# Substitutions in a minibinder against a bacterial methylated-DNA-[protein]-cysteine S-methyltransferase DNA binding domain-containing protein

Target sequence: MTETTQRIIEQILAVPKGKVSTYRDIAARAGLPNGARQTVMVLHSMSEKYSLPWYRIIRSNGTIALEGEGRELQISLLRTEGVKVSRQGRIDLNKYLVKN

Starting binder: DEEDDEDDEFEEAFAAIMQEFYISYERVKKNGDADAEGILDKFKKSLERVMEKYDFNPDEKELLKEAYEMAKKKLEEAKREKKQ

A model of the two together, with the target as the first chain:
């Protein structure tokens, strides 16, 4: 596992319960301003192995990238943590985005 | 620069590939009646198309290999559990 991947994992793990972050913000905090792509790959390939709170990571526009059953699971997990998700699958970033 | 649009496009494409794999994997796990080799081959070909479309750095290429190995391992595990 590369050092950059390790940093991404650490930033994902740092997102607290009841908050969300974005692929871009995770990458930027890991020191990789163009690392959103790597973040997506980490979430999909390593979440189980490292018990990542993958469902807390969403698009920068406040929407969920997954569709179908995966989308419903992510929404359910977020709601369990007290994060409001609209009928259209939108999350209020002003309220729920993790802040420095 | 157009990096934000490319990132959104990649996110959507990669999520769809992974979601299709997980749906197929769940069918194997639940029902035991699935073409695991065909599922893995389709997943591999989808990753190859992504590699042709995007110019990945070495770290990203390693993650693609890891995604393939993860998929292979999950399908092998599901076959053992449902092969009665």
């Amino acid at each position: 596992m590369t050092e950059t991947t390790q940093r991404i994992i650490e930033q994902i793990l740092a997102v607290p319960k009841g908050k969300v972050s974005t692929y871009r913000d995770i990458a930027a905090r890991a020191g990789l301003p163009n690392g959103a792509r790597q973040t997506v790959m980490v979430l999909h390939s390593m979440s189980e192995k490292y018990s990542l709170p993958w469902y807390r990571i969403i698009r920068s526009n406040g929407t969920i990238a997954l569709e179908g059953e995966g989308r419903e699971l992510q929404i359910s997990l977020l709601r369990t943590e007290g994060v409001k998700v609209s009928r259209q699958g939108r999350i209020d970033l002003n309220k729920y985005l993790v802040k420095n | 620069d157009e990096e934000d649009d490319e990132d959104d496009e990649f996110e959507e494409a990669f999520a769809a590939i992974m979601q299709e794999f997980y749906i197929s994997y769940e069918r194997v796990k639940k029902n035991g009646d699935a073409d695991a080799e065909g599922i893995l081959d389709k997943f591999k070909k989808s990753l190859e198309r992504v590699m042709e479309k995007y110019d990945f750095n070495p770290d990203e290429k390693e993650l693609l290999k890891e995604a393939y190995e993860m998929a292979k391992k999950k399908l092998e595990e599901a076959k053992r559990e449902k092969k009665q």

Every structure and effect described here is computed by structure prediction, not measured.

## F10W, E60I and L63Y

Binder F10, in helix 1, rests against target R37, V40 and M41. In binder helix 3, E60 forms a salt bridge with target R37 and touches Q38 and M41, while L63 meets target Q38, M41, V42 and M46. Predicted binding by the F10W/E60I/L63Y variant falls far below that of the starting design, our incumbent. The variant cannot be placed reliably on the target. Added bulk and the lost charge are both plausible causes.

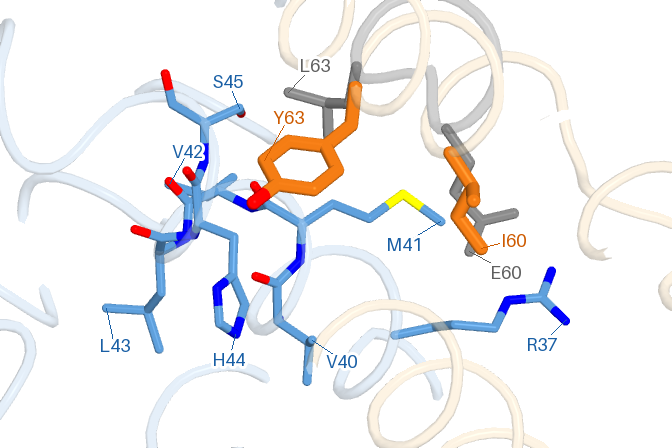
L63Y and E60I laid onto the earlier pose near target R37, M41 and V42, with old side chains gray, new ones orange and target residues blue. These views use one predicted model apiece and draw its polar contacts as dashes; the text goes by what most predictions agree on, which may be fewer bonds.

## F14A, M18G and L63I

In binder helix 1, F14 lies against target M41 and H44, and M18 against H44; L63 sits as before. The main point about F14A, M18G and L63I is that together they greatly weaken the predicted interaction. Again no trustworthy pose emerges. Stripping away hydrophobic cover and putting glycine in a helix could both hurt, but the effects cannot be separated.

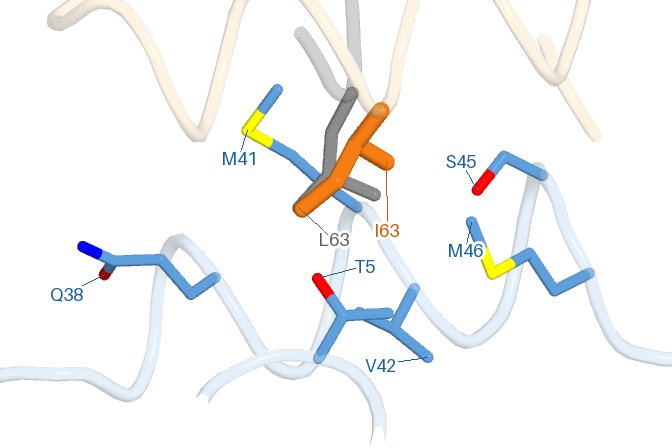
L63I beside target Q38, M41, V42 and M46.

## E60D

This shortens the binder acid that pairs with target R37. The E60D substitution reduces predicted affinity. D60 hydrogen-bonds to target Q38 and still touches M41, but the salt bridge is gone, as are binder D55's backbone hydrogen bond to target R37 and binder D59's contact with target T2. In this pose, aspartate seems too short to reach the arginine.

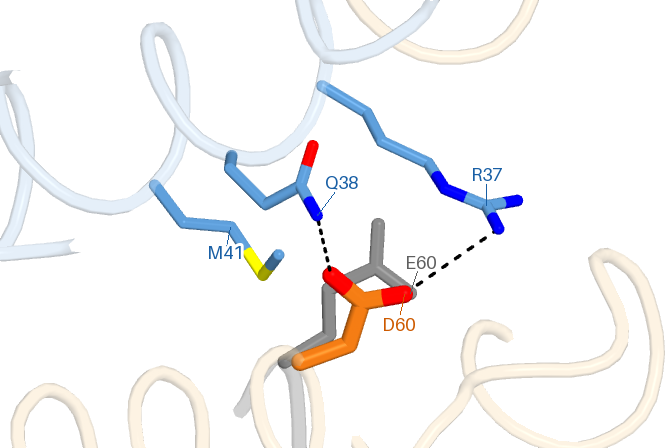
E60D with target R37, Q38 and M41.

## A67V

Binder A67, in helix 3, only grazes target S45. The model suggests that A67V leaves affinity higher than before, and it becomes the incumbent. Valine settles against that serine, probably filling space that alanine left open. Elsewhere, the backbone hydrogen bond to target R37 passes from binder D55 to Y54, while binder E12 loses its salt bridge to target R59 and binder D59 leaves target T2.

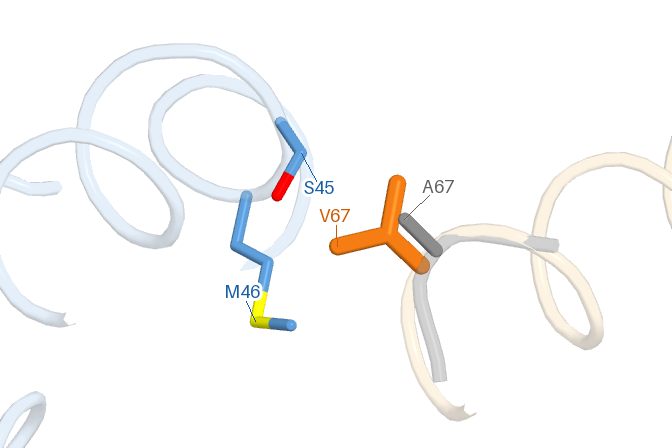
A67V near target S45 and M46, with the old binder laid onto the new pose.

## E60F

Binder E60 now touches target R37 and Q38, with its salt bridge intact. E60F is flagged for a possible large loss of affinity. The ring lies against target Q38 and M41 but cannot supply the charge pair. Binder Y54 also loses its hydrogen bond to target R37, and binder F56 leaves target M41. Hydrophobic contact appears to be a poor substitute for the acid.

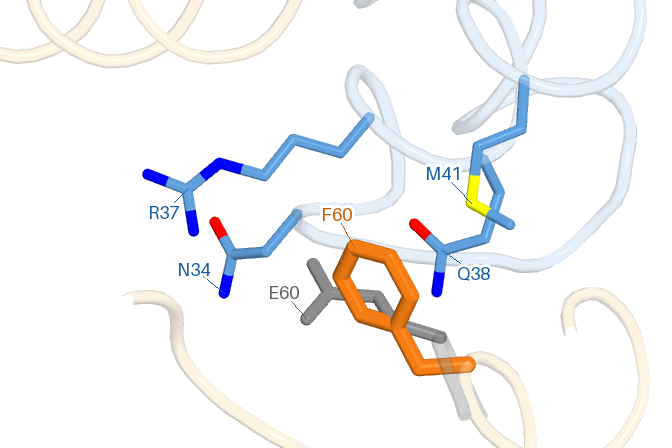
E60F among target N34, R37, Q38 and M41.

## D4P

Binder D4, near the start of helix 1, pairs with target R59 in the incumbent. Modelled binding by the D4P variant resembles the incumbent's, and the substitution is not kept. Proline makes no consistent contact, so this salt bridge seems dispensable. Proline is also relatively easy to accommodate in a helix's first turn.

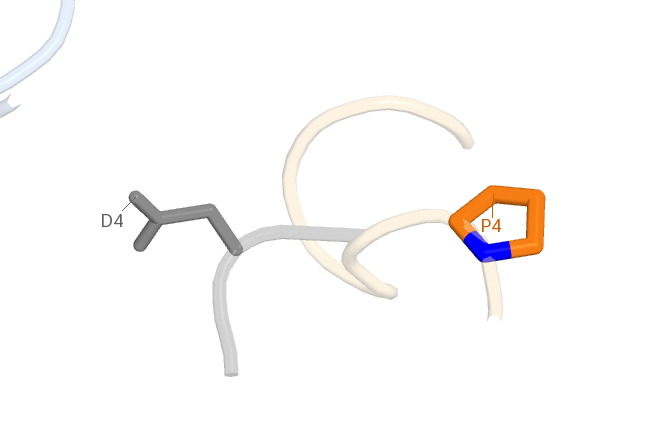
D4P, with the old binder laid onto the new pose and no target residue close enough to draw.

## E60H

Histidine replaces the binder glutamate that bridges to target R37 and touches Q38. What matters about E60H is that it weakens the predicted interaction. H60 touches both residues and hydrogen-bonds to target Q38, but forms no salt bridge. As with aspartate earlier, that hydrogen bond apparently does not repay the lost charge pair.

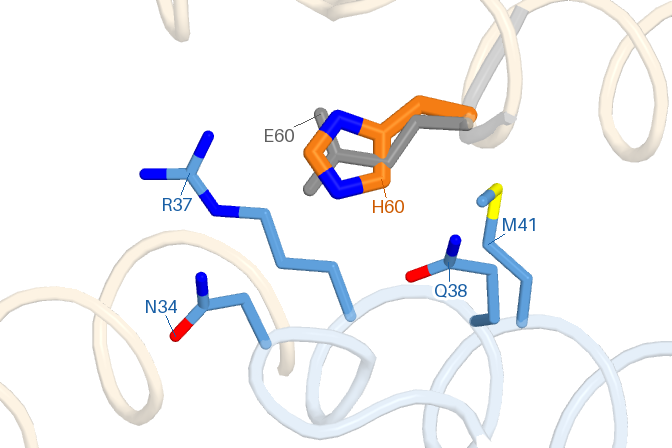
E60H beside target N34, R37, Q38 and M41.

## D7G, L63T and A71K

Binder D7 only brushes target A36 and R37, binder L63 meets target T5, Q38, M41 and V42, and binder A71, in helix 3, has no regular partner. Together, D7G, L63T and A71K enhance predicted affinity, and all three enter the incumbent.

G7 skims target V40, and T63 keeps to target Q38 and M41. Binder K71 lies against target S45 and hydrogen-bonds to its backbone, while binder M70 also gains contact there. The lysine is an attractive explanation, but this variant cannot apportion credit.

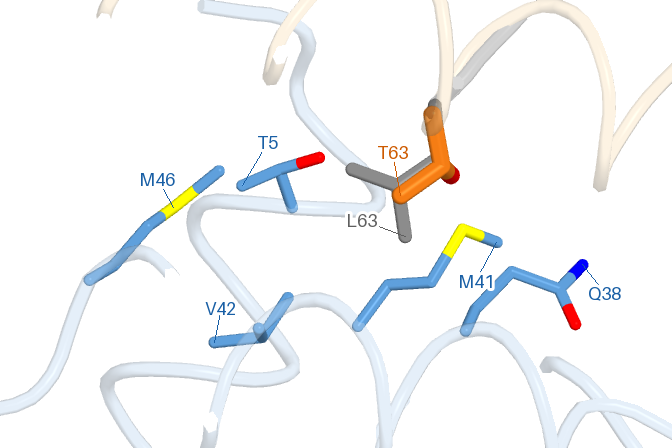
L63T with target T5, Q38, M41, V42 and M46.

## K71I

This replaces the binder lysine that touches target S45 and bonds to its backbone. The model puts affinity lower than before with K71I. Isoleucine makes no lasting contact, and binder D5 loses a salt bridge to target R59. The position likely benefits from lysine's reach and hydrogen-bond donor, both of which isoleucine lacks.

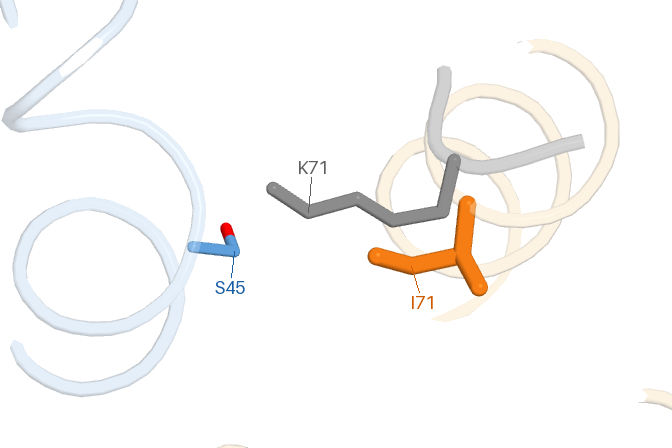
K71I near target S45.

## F10Y, T63F and E66L

Binder F10 contacts target R37, V40 and M41, and binder T63 contacts target Q38 and M41. Binder E66, in helix 3, hydrogen-bonds to target T2 and T5. The prediction flags F10Y, T63F and E66L together for a possible large loss of affinity.

Y10 bonds to the backbone of target R37 but leaves M41, and F63 trades target Q38 for V42 and M46. Binder L66 merely grazes target M1. Binder Y54 and E60 also stop packing against target R37, and binder D5 loses target R59. Losing E66's hydrogen bonds may matter, though either new ring could be responsible.

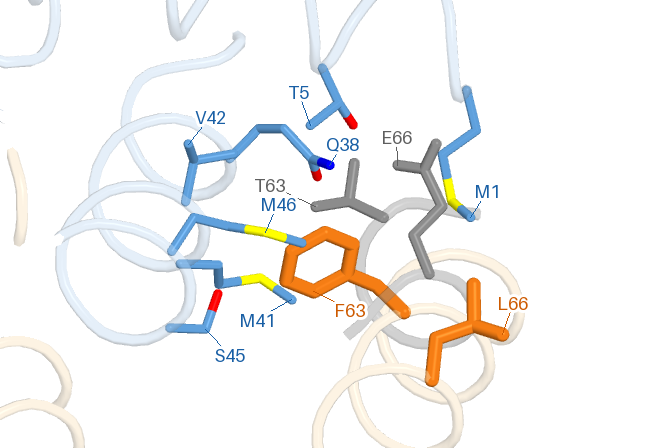
T63F and E66L near target M1, T5, Q38, M41, V42 and M46.

## D4E

Binder D4 now pairs with target R24 and hydrogen-bonds to S60. Computed binding by the D4E variant is comparable to that of the incumbent, which stays. Glutamate keeps the salt bridge but lets go of target S60. As with proline, the result suggests that little depends on this position.

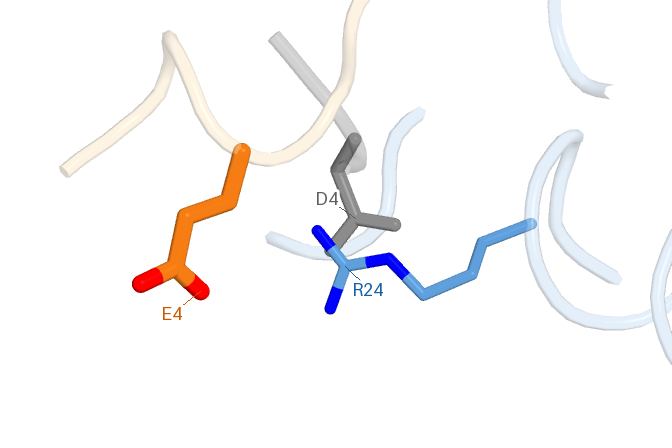
D4E beside target R24, with the old binder laid onto the new pose.

## E60D on the updated incumbent

Binder E60 still bridges to target R37 and touches Q38, but now has V67 and T63 along its helix. Here E60D leaves the predicted interaction essentially unchanged, and it is not adopted.

This time aspartate holds the salt bridge. Binder T63 gains a hydrogen bond to target Q38 and binder E66 settles against target M1 and T5, while binder Y54 and E62 lose packing against target R37 and T2, respectively. Across the single substitutions at position 60, keeping the charge pair seems to be what counts.

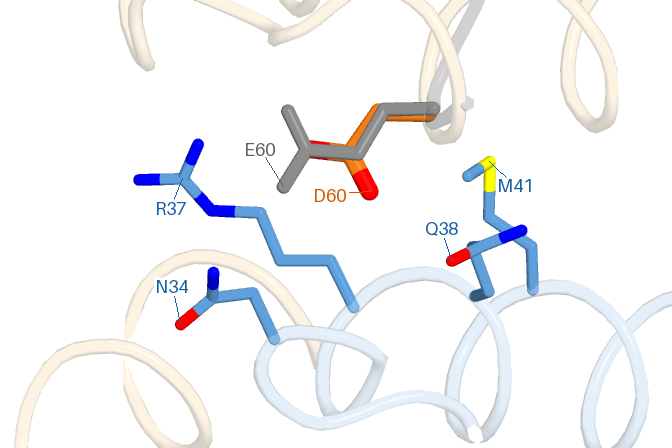
E60D with target N34, R37, Q38 and M41.

## V67L

Binder V67 rests against target S45. The V67L substitution lowers predicted affinity. Leucine keeps that contact and reaches target M41 too, so the contacts alone do not explain the loss. With valine favored over both alanine and leucine, the space may suit an intermediate size.

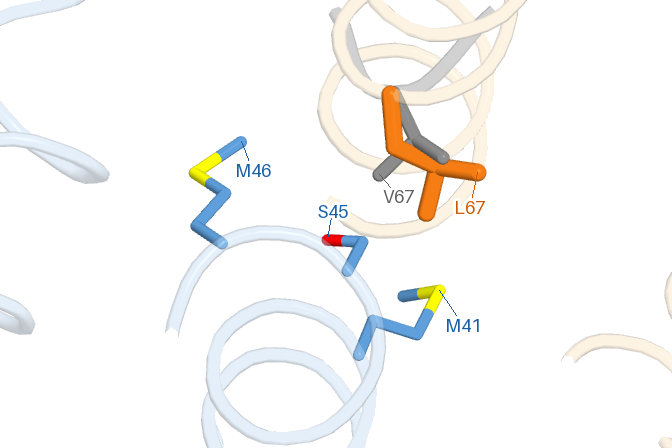
V67L beside target M41, S45 and M46.

## F56R

Binder F56, in the loop before helix 3, lies against target M41. The model suggests that F56R leaves affinity far lower than before. The new arginine abandons the methionine and sits against target R37, and binder D5 loses target R59. Repulsion between like charges probably compounds the loss of hydrophobic contact.

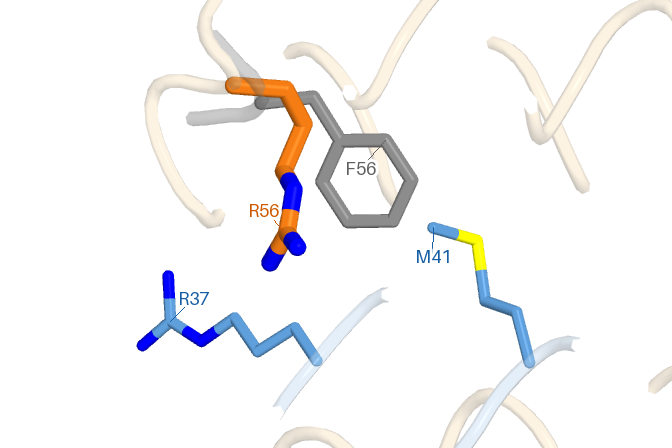
F56R with target R37 and M41.

## G7L

Binder G7, in helix 1, has only glancing contact with target V40. G7L is flagged for a possible gain in affinity and joins the incumbent. Leucine nestles against target Y23, A36, R37 and V40, and binder D4 gains contact with target R59. It likely covers nonpolar surface that glycine left bare, and it also suits a helix better.

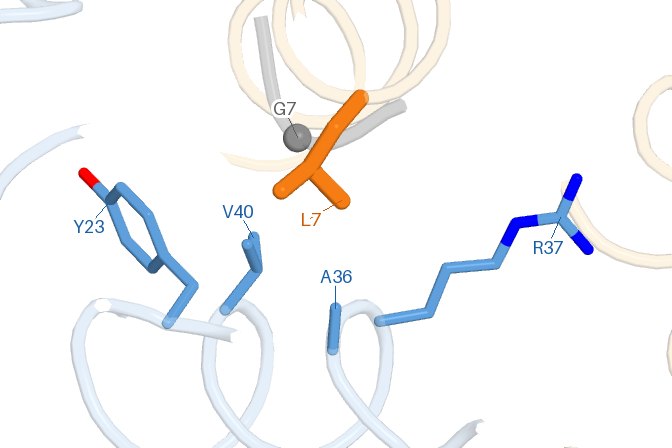
G7L among target Y23, A36, R37 and V40.

## E12D

Binder E12, in helix 1, has no persistent target partner at this stage. Predicted binding by the E12D variant surpasses the incumbent's, so it takes over.

D12 forms a salt bridge with target R59, which also gains a backbone hydrogen bond with binder D8 and a salt bridge with binder E11. Binder F14 reaches target S45, while binder D4 stops packing against target R59 and binder L7 leaves target Y23. The shorter acid may help gather an acidic cluster around the arginine.

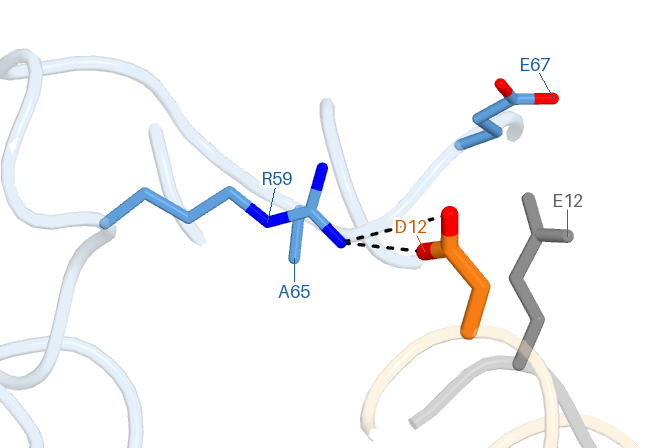
E12D near target R59, A65 and E67.

## D4E, A15I and P58E

Binder D4 engages target R24 and S60, binder A15 touches target H44, and binder P58, in helix 3, has no regular partner. The upshot of D4E, A15I and P58E is that the predicted interaction stays about the same, and none is kept. E4 retains both partners, I15 adds target L66, and E58 finds no steady contact. The extra packing brings no evident benefit, though opposing effects could cancel.

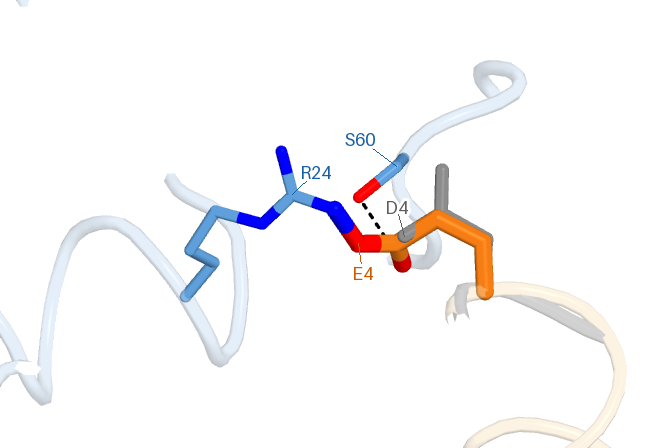
D4E with target R24 and S60.

## What the target wants from a binder

The best design is the E12D variant, which carries D7L, E12D, L63T, A67V and A71K relative to the start. Its predicted binding is far better, and its interface is modelled with confidence.

Final binder: DEEDDELDEFEDAFAAIMQEFYISYERVKKNGDADAEGILDKFKKSLERVMEKYDFNPDEKETLKEVYEMKKKKLEEAKREKKQ

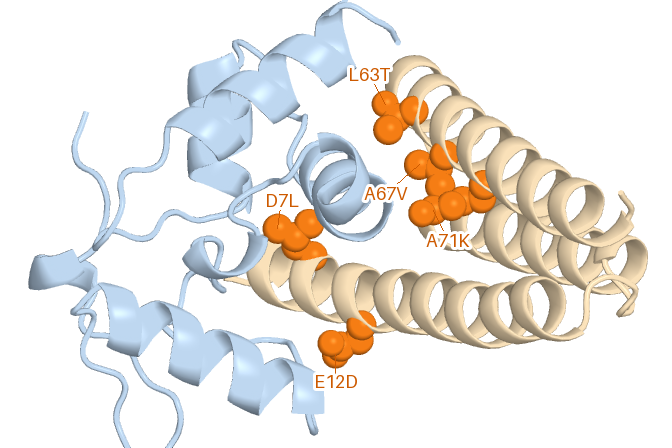
The final complex, with the target pale blue, the binder pale orange and side chains that differ from the start shown as orange spheres.

The predictions favor hydrophobic cover for the target helix running from A36 to M46. Binder L7 covers target A36 and R37, binder F10, F14, F56 and L64 surround target M41, and binder M18 meets target H44 and S45. Single substitutions support leucine over glycine at 7 and phenylalanine over arginine at 56; the case for the others rests on contacts or combined changes. Beside target S45, the model prefers a compact valine at binder position 67 and a long hydrogen-bond donor, lysine, at 71.

Around this core, the predictions favor acids facing the target's arginines: binder E60 for target R37, and binder D12, with D8 and E11, for target R59. Binder T63 hydrogen-bonds to target Q38 and binder E66 to target T2 and T5, although neither was tested alone. Binder position 4 appears tolerant.

The predictions argue against a positive charge beside target R37, losing the salt bridge at binder position 60, and enlarging valine to leucine at 67. Larger rings at binder positions 10 and 63, or trimming F14 and M18, also warrant caution, though these appear only in combined variants.